Q: The target is the calcium/calmodulin-dependent protein kinase II association-domain protein from Chlorobiaceae.

Target sequence: MTHFKTAEEILFGWVTRVCSANPDEIAALYHENAVLIPTFSPHTVMGPVAIREYFAQLATREGMGVRLHSKALRKHILSDSISTISGIYSFEFEVDGVLLSFPSRFSFVVDITQPKPIIHHHSSQVPRNLS

Starting nanobody, numbered sequentially along its chain: EVQLVESGGRLVRTGGSLRLSCAASGRTFSIDYMGWFRQAPGKEREVVAAINRSIGVTWHADFVKGRFTISRDNAKNTVYLQMNSLKPEDTAVYYCAASDRTGTFKAIKYWGQGTQVTVSS

Backbone model:
């Protein structure tokens, strides 16, 4: 089936699926025991049903898209199969015709030997400047 | 602003091959995402393949894996879609897309005019 060779491939796979009309596509990247700490919920999300439903709701936002800030990527190879990849992406969607942007700091822990390679995903909104 | 021009669409027989080209021009420095979408009559526009230049990876939809390959010529700002083992259900208008982000159809910033691919029995 799908085999990922690098953490970057898993990240790009996530980015291309996260706003899909079918949330099963994004959920399929997450290990059965995966932990998600998401940008738009105060709750830790665990298990395939809850992870699927989180992304299903996210994808209903008008014009929802994700901007990957590729220059901010950092990777650590922890073993032959386990890596982290971290950086910044921005969730963007329209409210009343205005496109809003929510930059988020993220970290993935991935196992490239698994068909569902995402083991842990932490995503938090970047603090906004105060005027 | 970015302009996208597709070419290469035509009539081919089942099992045949075809290569589409998409030339990008204008202010392309911030465009990390390029890809191909298709729209068959009466259907919604769907993503076929994508490439991210900054991290050097590609993605292909499951319905075309093993048959279609996206690639890029960095020197010419051109993206290609090599289409092999074509089937009648691949008949569609193929659109080149470019953006600084991925997402739904509305999230894509720049579109080409489309090139028709028709696969006959």
């Amino acid at each position: 089936m799908t085999h990922f060779k690098t953490a970057e491939e898993i990240l790009f796979g996530w980015v291309t699926r996260v706003c899909s009309a079918n949330p099963d596509e994004i959920a399929a990247l997450y290990h059965e025991n995966a932990v998600l700490i998401p940008t738009f919920s105060p709750h830790t999300v665990m298990g395939p049903v809850a992870i699927r439903e989180y992304f299903a709701q996210l994808a209903t936002r008008e014009g929802m898209g994700v901007r990957l800030h590729s220059k901010a990527l950092r990777k650590h190879i922890l073993s032959d199969s386990i890596s982290t990849i971290s950086g910044i992406y921005s969730f963007e969607f329209e409210v009343d015709g205005v496109l809003l942007s929510f930059p988020s700091r993220f970290s993935f822990v991935v196992d490239i030997t698994q068909p569902k390679p995402i083991i842990h995903h932490h995503s938090s909104q970047v603090p906004r400047n105060l005027s | 602003e970015v302009q996208l021009v597709e070419s290469g669409g035509r009539l081919v027989r089942t099992g045949g091959s075809l290569r589409l080209s998409c030339a990008a021009s204008g202010r392309t420095f911030s465009i990390d995402y390029m890809g191909w979408f298709r729209q068959a009559p009466g259907k919604e526009r769907e993503v076929v393949a994508a490439i991210n230049r900054s991290i050097g990876v590609t993605w292909h939809a499951d319905f075309v894996k093993g048959r279609f390959t996206i690639s890029r010529d960095n020197a010419k700002n051109t993206v290609y879609l090599q289409m092999n083992s074509l089937k009648p259900e691949d008949t569609a208008v193929y659109y080149c897309a470019a953006s600084d982000r991925t997402g739904t159809f509305k999230a894509i910033k720049y579109w080409g005019q489309g090139t028709q691919v028709t696969v006959s029995s």

A: Every structure and binding outcome here is a computed prediction, not a measurement.

Q: What happens with isoleucine in place of Arg101, in the binder's CDR3?

A: The variant ranks far lower than the start, which remains the current lead. Arg101 forms a salt bridge with target Glu92, hydrogen-bonds to the Gly63 backbone and lies against Leu99 and the similarly charged Arg67. Isoleucine cannot make those polar links, which may be why the model finds no reliable placement for the binder.

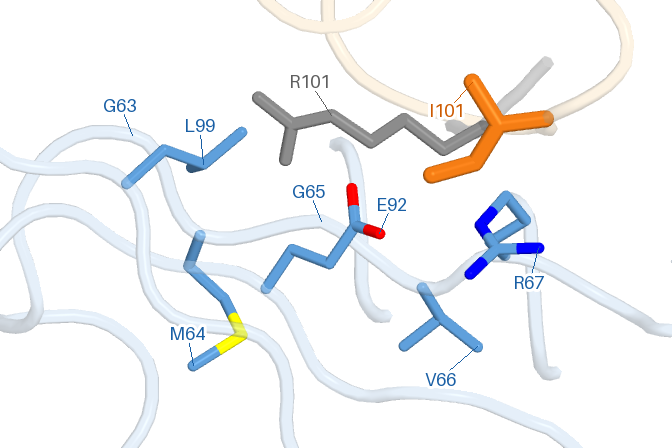
Isoleucine (orange) in place of Arg101 (gray), with target residues including Gly63, Arg67 and Glu92 in blue. Only one of the repeated predictions is pictured each time, with dashes for its possible hydrogen bonds; the discussion ignores those that don't recur across predictions.

Q: How about proline in place of Ile55 in CDR2, with alanine in place of Asp100 in CDR3?

A: That pair is far less likely to bind, by the model, and is dropped. In the lead, Ile55 rests on target Phe12 and Asp100 pairs with target Arg67. The new arrangement is uncertain; a loop constrained by proline or the missing charge could each be responsible.

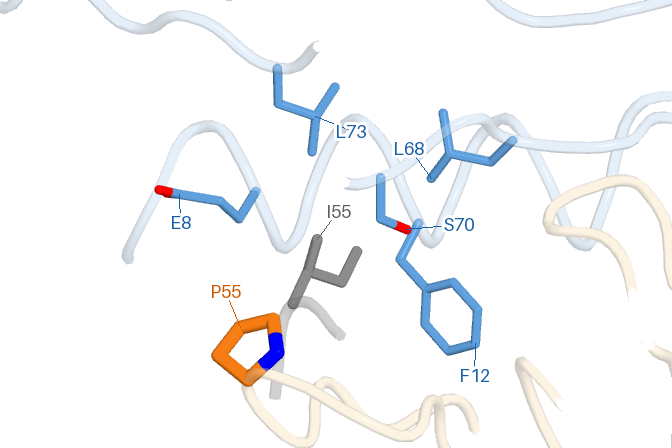
Proline in place of Ile55, overlaid on the earlier pose near target Phe12 and Leu73.

Q: And arginine in place of Ser54 with methionine in place of Thr58, both in CDR2?

A: It ranks far lower, so the start stays. Ser54 only grazes target Ser70, as Thr58 does target Phe12. Longer side chains might crowd the loop, but with no dependable structure for the variant, these faint contacts do not explain the drop.

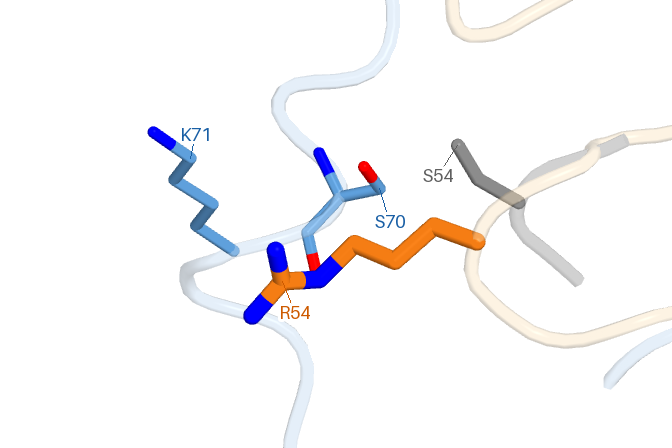
Arginine in place of Ser54, beside target Ser70 and Lys71.

Q: What does leucine in place of Ile55 do?

A: It ranks higher and becomes the current lead. Where isoleucine meets target Phe12, leucine meets target Leu73, so branching farther from the backbone may suit this hydrophobic patch. Elsewhere, binder Asp100 gains a backbone hydrogen bond to target Arg67, while binder Thr102 loses one to the backbone of target Val66.

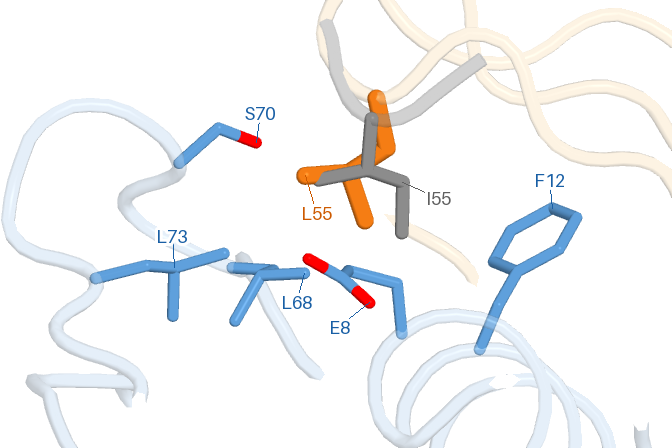
Leucine in place of Ile55, among target Glu8, Phe12 and Leu73.

Q: In CDR3, what about tyrosine in place of Gly103 and serine in place of Thr104?

A: The model finds this variant more likely to bind, and both mutations carry forward. The binder shifts: Tyr103 leans on target Arg67, and position 104 trades target Cys19 and Met64 for Gly65. Binder Phe105 reaches target Cys19 and Ser20, and binder Ser54 hydrogen-bonds to target Ser70, although Asp100 loses its bonds to target Arg67. Neither mutation can be credited alone.

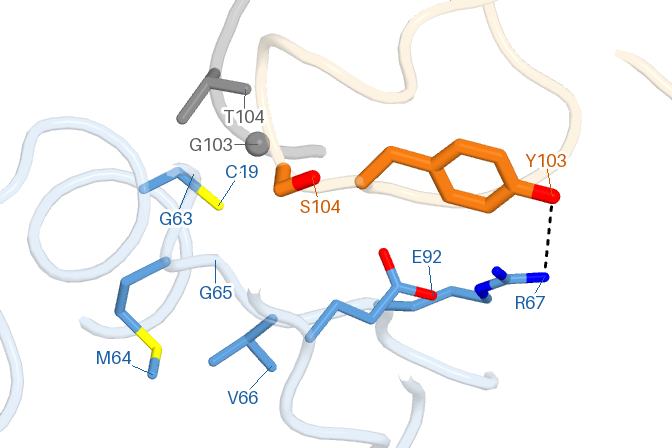
Tyrosine and serine in place of Gly103 and Thr104, near target Gly65 and Arg67, with the old binder overlaid on the new pose.

Q: Suppose we put isoleucine in place of Leu55 and serine in place of Tyr103?

A: The result ranks far lower and is set aside. Isoleucine keeps the contact with target Leu73 but not Glu8, and serine gives up target Arg67, only brushing Cys19. Binder Lys106 loses its salt bridge to target Glu62, while binder Asp100 regains one to target Arg67. Thinner packing in both loops plausibly outweighs that gain.

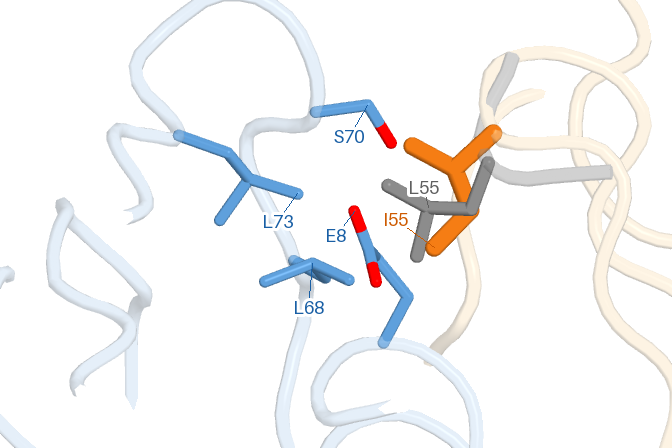
Isoleucine in place of Leu55, with target Glu8, Ser70 and Leu73.

Q: What comes of valine in place of Asn52, in CDR2?

A: Binding becomes far less likely, by the model, and the lead stands. Asn52 sits against Phe12 on a target helix. The variant has no trustworthy pose, but valine's branched, nonpolar shape may fit this spot poorly, even beside an aromatic ring.

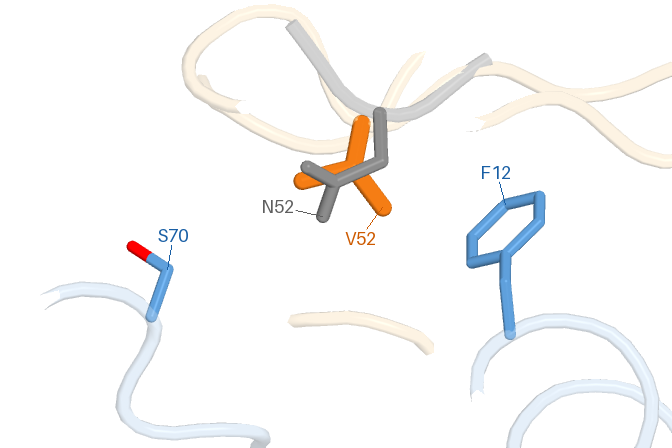
Valine in place of Asn52, near target Phe12 and Ser70.

Q: And phenylalanine in place of Tyr33 in CDR1, with glutamine in place of Arg101?

A: This ranks higher and takes over as the current lead. Either ring at 33 contacts target Phe12. Gln101 keeps arginine's hydrogen bond to target His69 and adds one to target Arg67. A neutral amide probably suits that positive neighbour better than another positive charge, though the two mutations are not tested separately.

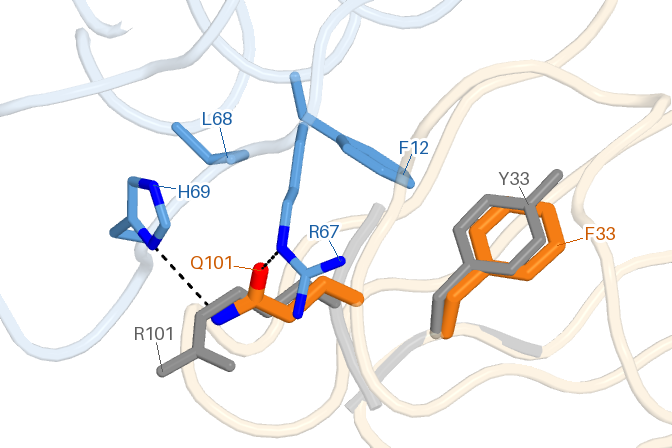
Glutamine in place of Arg101 and phenylalanine in place of Tyr33, with target Phe12, Arg67 and His69.

Q: How does CDR3 fare with aspartate in place of Gln101 and valine in place of Thr102?

A: The variant ranks lower, and neither mutation is kept. Aspartate still touches target Arg67 but lacks glutamine's hydrogen bonds to it and His69. Valine adds contact with target Phe12, and its backbone bond moves from target Leu68 to Arg67. Binder Asn52 and Lys106 also lose polar links, so the added packing seems insufficient compensation.

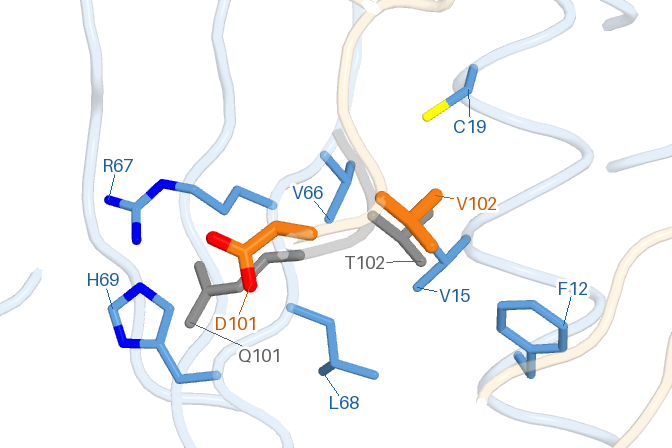
Aspartate and valine in place of Gln101 and Thr102, near target Phe12, Val15, Arg67 and His69.

Q: What about arginine in place of Ala107, farther along CDR3?

A: The ranking is about the same, so alanine stays. Alanine scarcely reaches target Leu99, whereas arginine lies against it, forms salt bridges with target Glu92 and Glu94 and bonds to the Gly63 backbone. Contacts with target Ser70 and His69 are lost elsewhere, perhaps cancelling those gains.

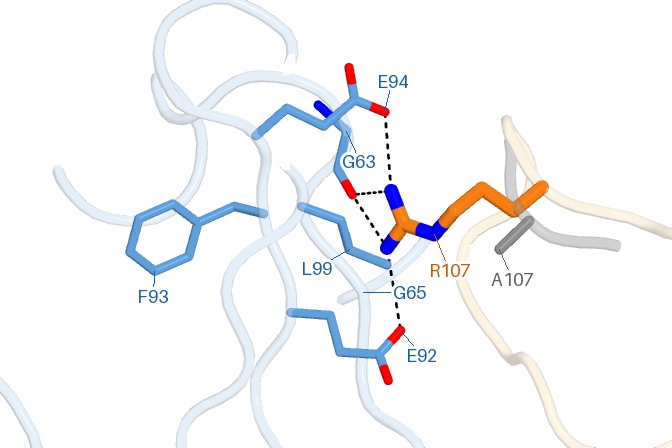
Arginine in place of Ala107, with target Gly63, Glu92, Glu94 and Leu99.

Q: And proline in place of Ile51 in CDR2, with arginine in place of Lys106 in CDR3?

A: By the model, this is far less likely to bind, and it is discarded. Ile51 hardly meets target Phe12, but Lys106 forms salt bridges with target Glu62 and Glu94. No clear pose emerges. Proline may distort the backbone, or arginine may fit the acidic pair poorly despite keeping the charge.

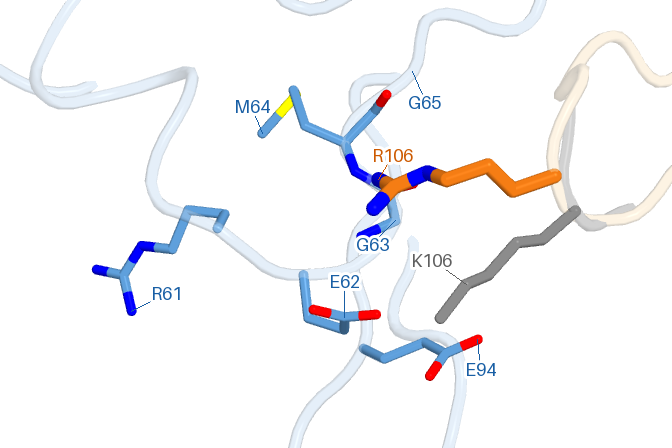
Arginine in place of Lys106, overlaid on the earlier pose near target Glu62 and Glu94.

Q: What follows from glutamate in place of Asp32 in CDR1 and glycine in place of Asn52?

A: A far lower ranking, leaving the lead unchanged. Both original residues hydrogen-bond to target Ser70, and Asn52 also touches target Phe12. Lengthening one side chain and removing the other could undo that arrangement, although the variant's position is too uncertain to tell.

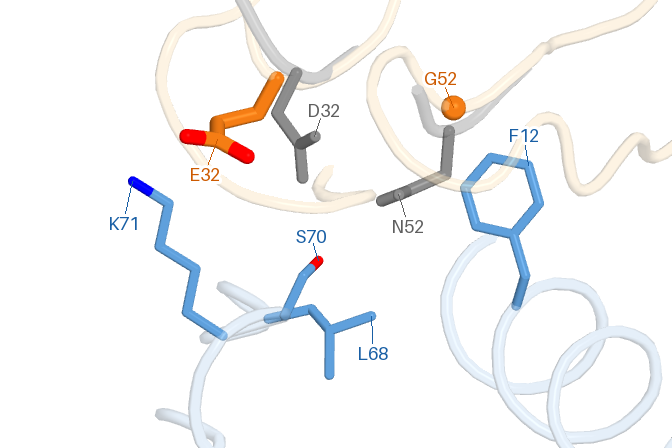
Glutamate and glycine in place of Asp32 and Asn52, overlaid on the earlier pose near target Phe12 and Ser70.

Q: What is the effect of glycine in place of Asp100?

A: It ranks about level, and the lead keeps aspartate. Neither residue holds a steady target contact in this pose, which suggests that the earlier salt bridge is dispensable here.

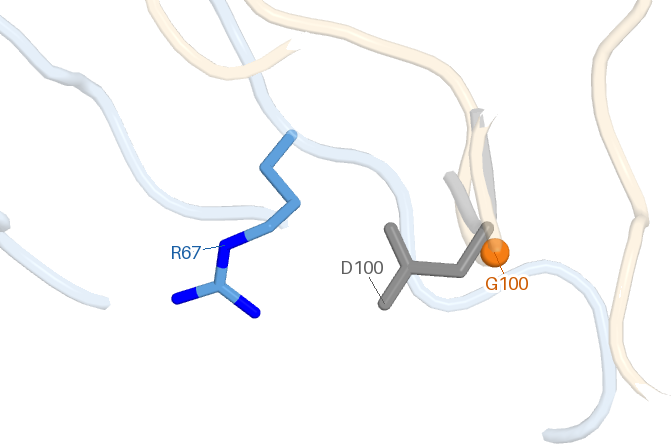
Glycine in place of Asp100, beside target Arg67.

Q: And glycine in place of Tyr103?

A: This variant ranks far higher and becomes the current lead. Tyrosine lies against target Arg67 and makes a backbone bond with Val66; glycine only skims them. However, binder Ser104 gains a backbone hydrogen bond to target Glu92 and packing against Glu92 and Leu99. Glycine's flexibility may let its neighbour settle there, outweighing a lost contact with target Ser20 and a lost salt bridge to Glu94.

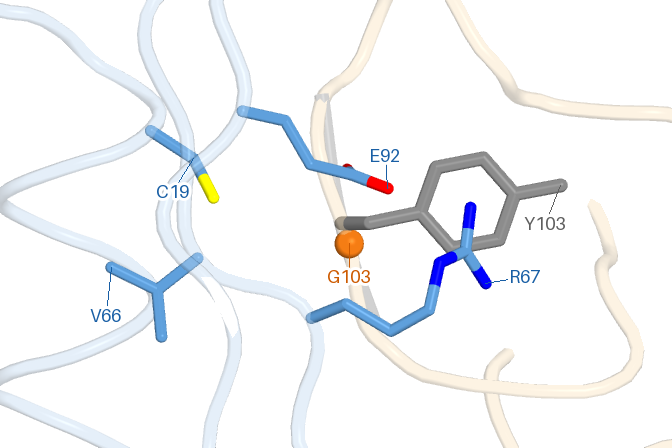
Glycine in place of Tyr103, with target Cys19, Val66, Arg67 and Glu92.

Q: How about lysine in place of Leu55 and leucine in place of Ser104?

A: The model rates binding far less likely, so both are dropped. Leu55 nestles among target Glu8, Ser70 and Leu73, while Ser104 hydrogen-bonds with target Gly63 and Glu92. The variant cannot be placed reliably; charge at a packing site and bulk at a polar one are both possible causes.

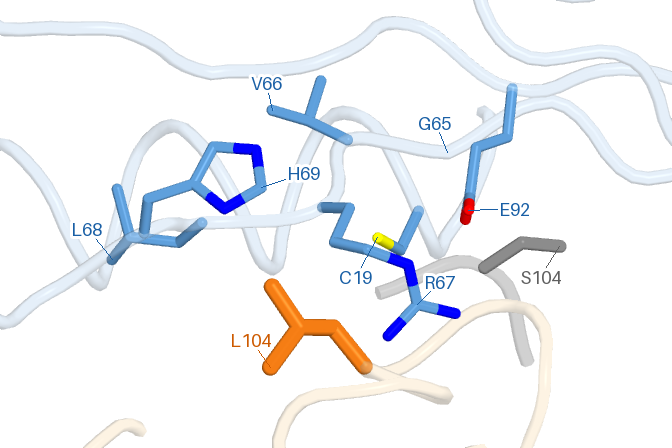
Leucine in place of Ser104, overlaid on the earlier pose near target Gly65, Arg67 and Glu92.

Q: What happens with glycine in place of Gln101 and valine in place of Thr102?

A: It ranks lower, and the lead holds. Glycine offers a backbone bond to target Arg67 but nothing to His69. Valine touches target Phe12 and Val15 but lacks threonine's backbone bond to Leu68. Binder Asp32 also loses its bond to target Ser70. These losses apparently outweigh a restored salt bridge from binder Asp100 to target Arg67.

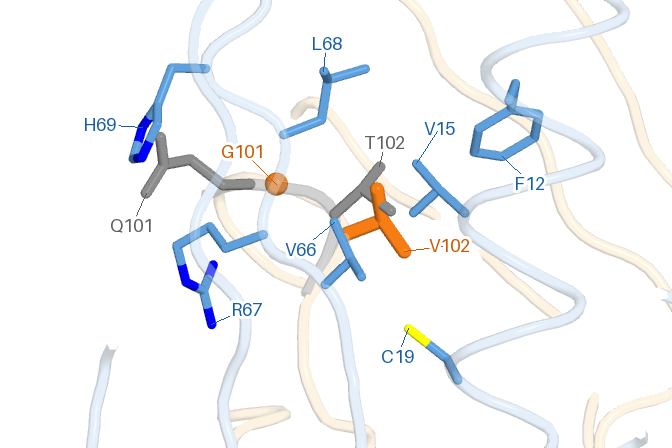
Glycine and valine in place of Gln101 and Thr102, with target Phe12, Arg67, Leu68 and His69.

Q: And tryptophan in place of Thr58 with aspartate in place of Ala107?

A: That pair falls far lower in the ranking and is not retained. Both original residues make only glancing contacts, and the new pose is unresolved. Aspartate might be repelled by target Glu92, or tryptophan might be too bulky for CDR2.

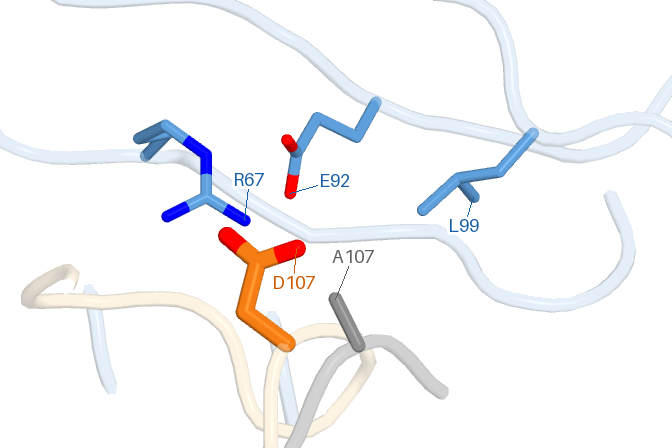
Aspartate in place of Ala107, overlaid on the earlier pose near target Arg67, Glu92 and Leu99.

Q: What about asparagine in place of Ser54 and lysine in place of Gly103?

A: It is about as likely to bind, by the model, so the lead stays. Asparagine preserves the hydrogen bond to target Ser70 and adds contact with Lys71. Lysine packs against target Arg67, bringing like charges together. Binder Lys106 regains its salt bridge to target Glu94 while binder Ser104 leaves target Leu99, so gains and costs may balance.

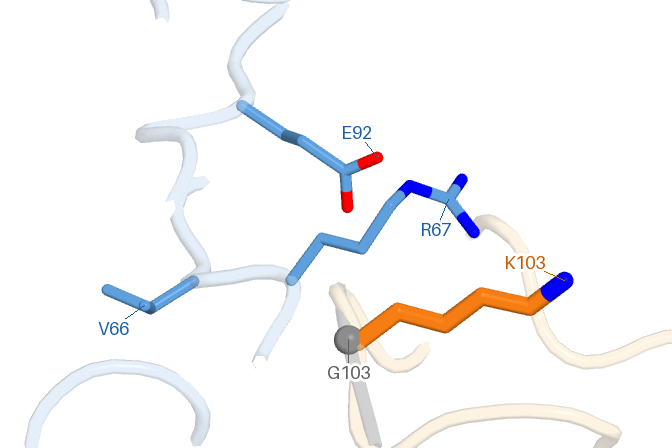
Lysine in place of Gly103, beside target Val66, Arg67 and Glu92.

Q: Which design ranks highest overall?

A: The one with phenylalanine in place of Tyr33, leucine in place of Ile55, glutamine in place of Arg101 and serine in place of Thr104. It ranks far higher than the start, and its interface is predicted with confidence.

Final sequence: EVQLVESGGRLVRTGGSLRLSCAASGRTFSIDFMGWFRQAPGKEREVVAAINRSLGVTWHADFVKGRFTISRDNAKNTVYLQMNSLKPEDTAVYYCAASDQTGSFKAIKYWGQGTQVTVSS

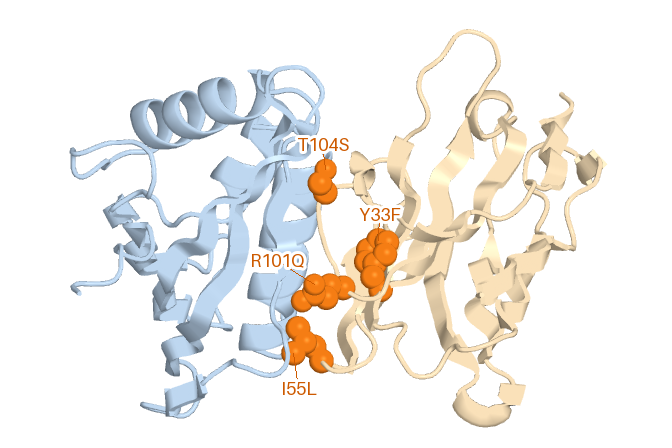
The final complex, with the target pale blue, the binder pale orange and side chains that differ from the start as orange spheres.

Q: What does this target want from a binder?

A: The predictions favor a largely hydrophobic cover over target Phe12, supplied by binder Phe33, Ala50, Val57 and Trp59 alongside Asn52, with leucine at 55 reaching target Leu73. Short polar side chains at binder positions 32 and 54 hydrogen-bond to target Ser70.

In CDR3, they favor a neutral hydrogen-bonding side chain at 101 facing target Arg67 and His69, threonine at 102 pairing with the target Leu68 backbone, and glycine at 103 beside a small serine that meets target Glu92. Binder Phe105 covers target Cys19, and Lys106 supplies a positive partner for target Glu62.

They disfavor valine at 52, isoleucine at 101 and, relative to glycine, tyrosine at 103. Proline in CDR2, large residues at 58 or 104, valine at 102 and aspartate at 107 are also suspect, though each appears only alongside another mutation. Extra salt bridges need not improve predicted binding when other contacts are lost in exchange.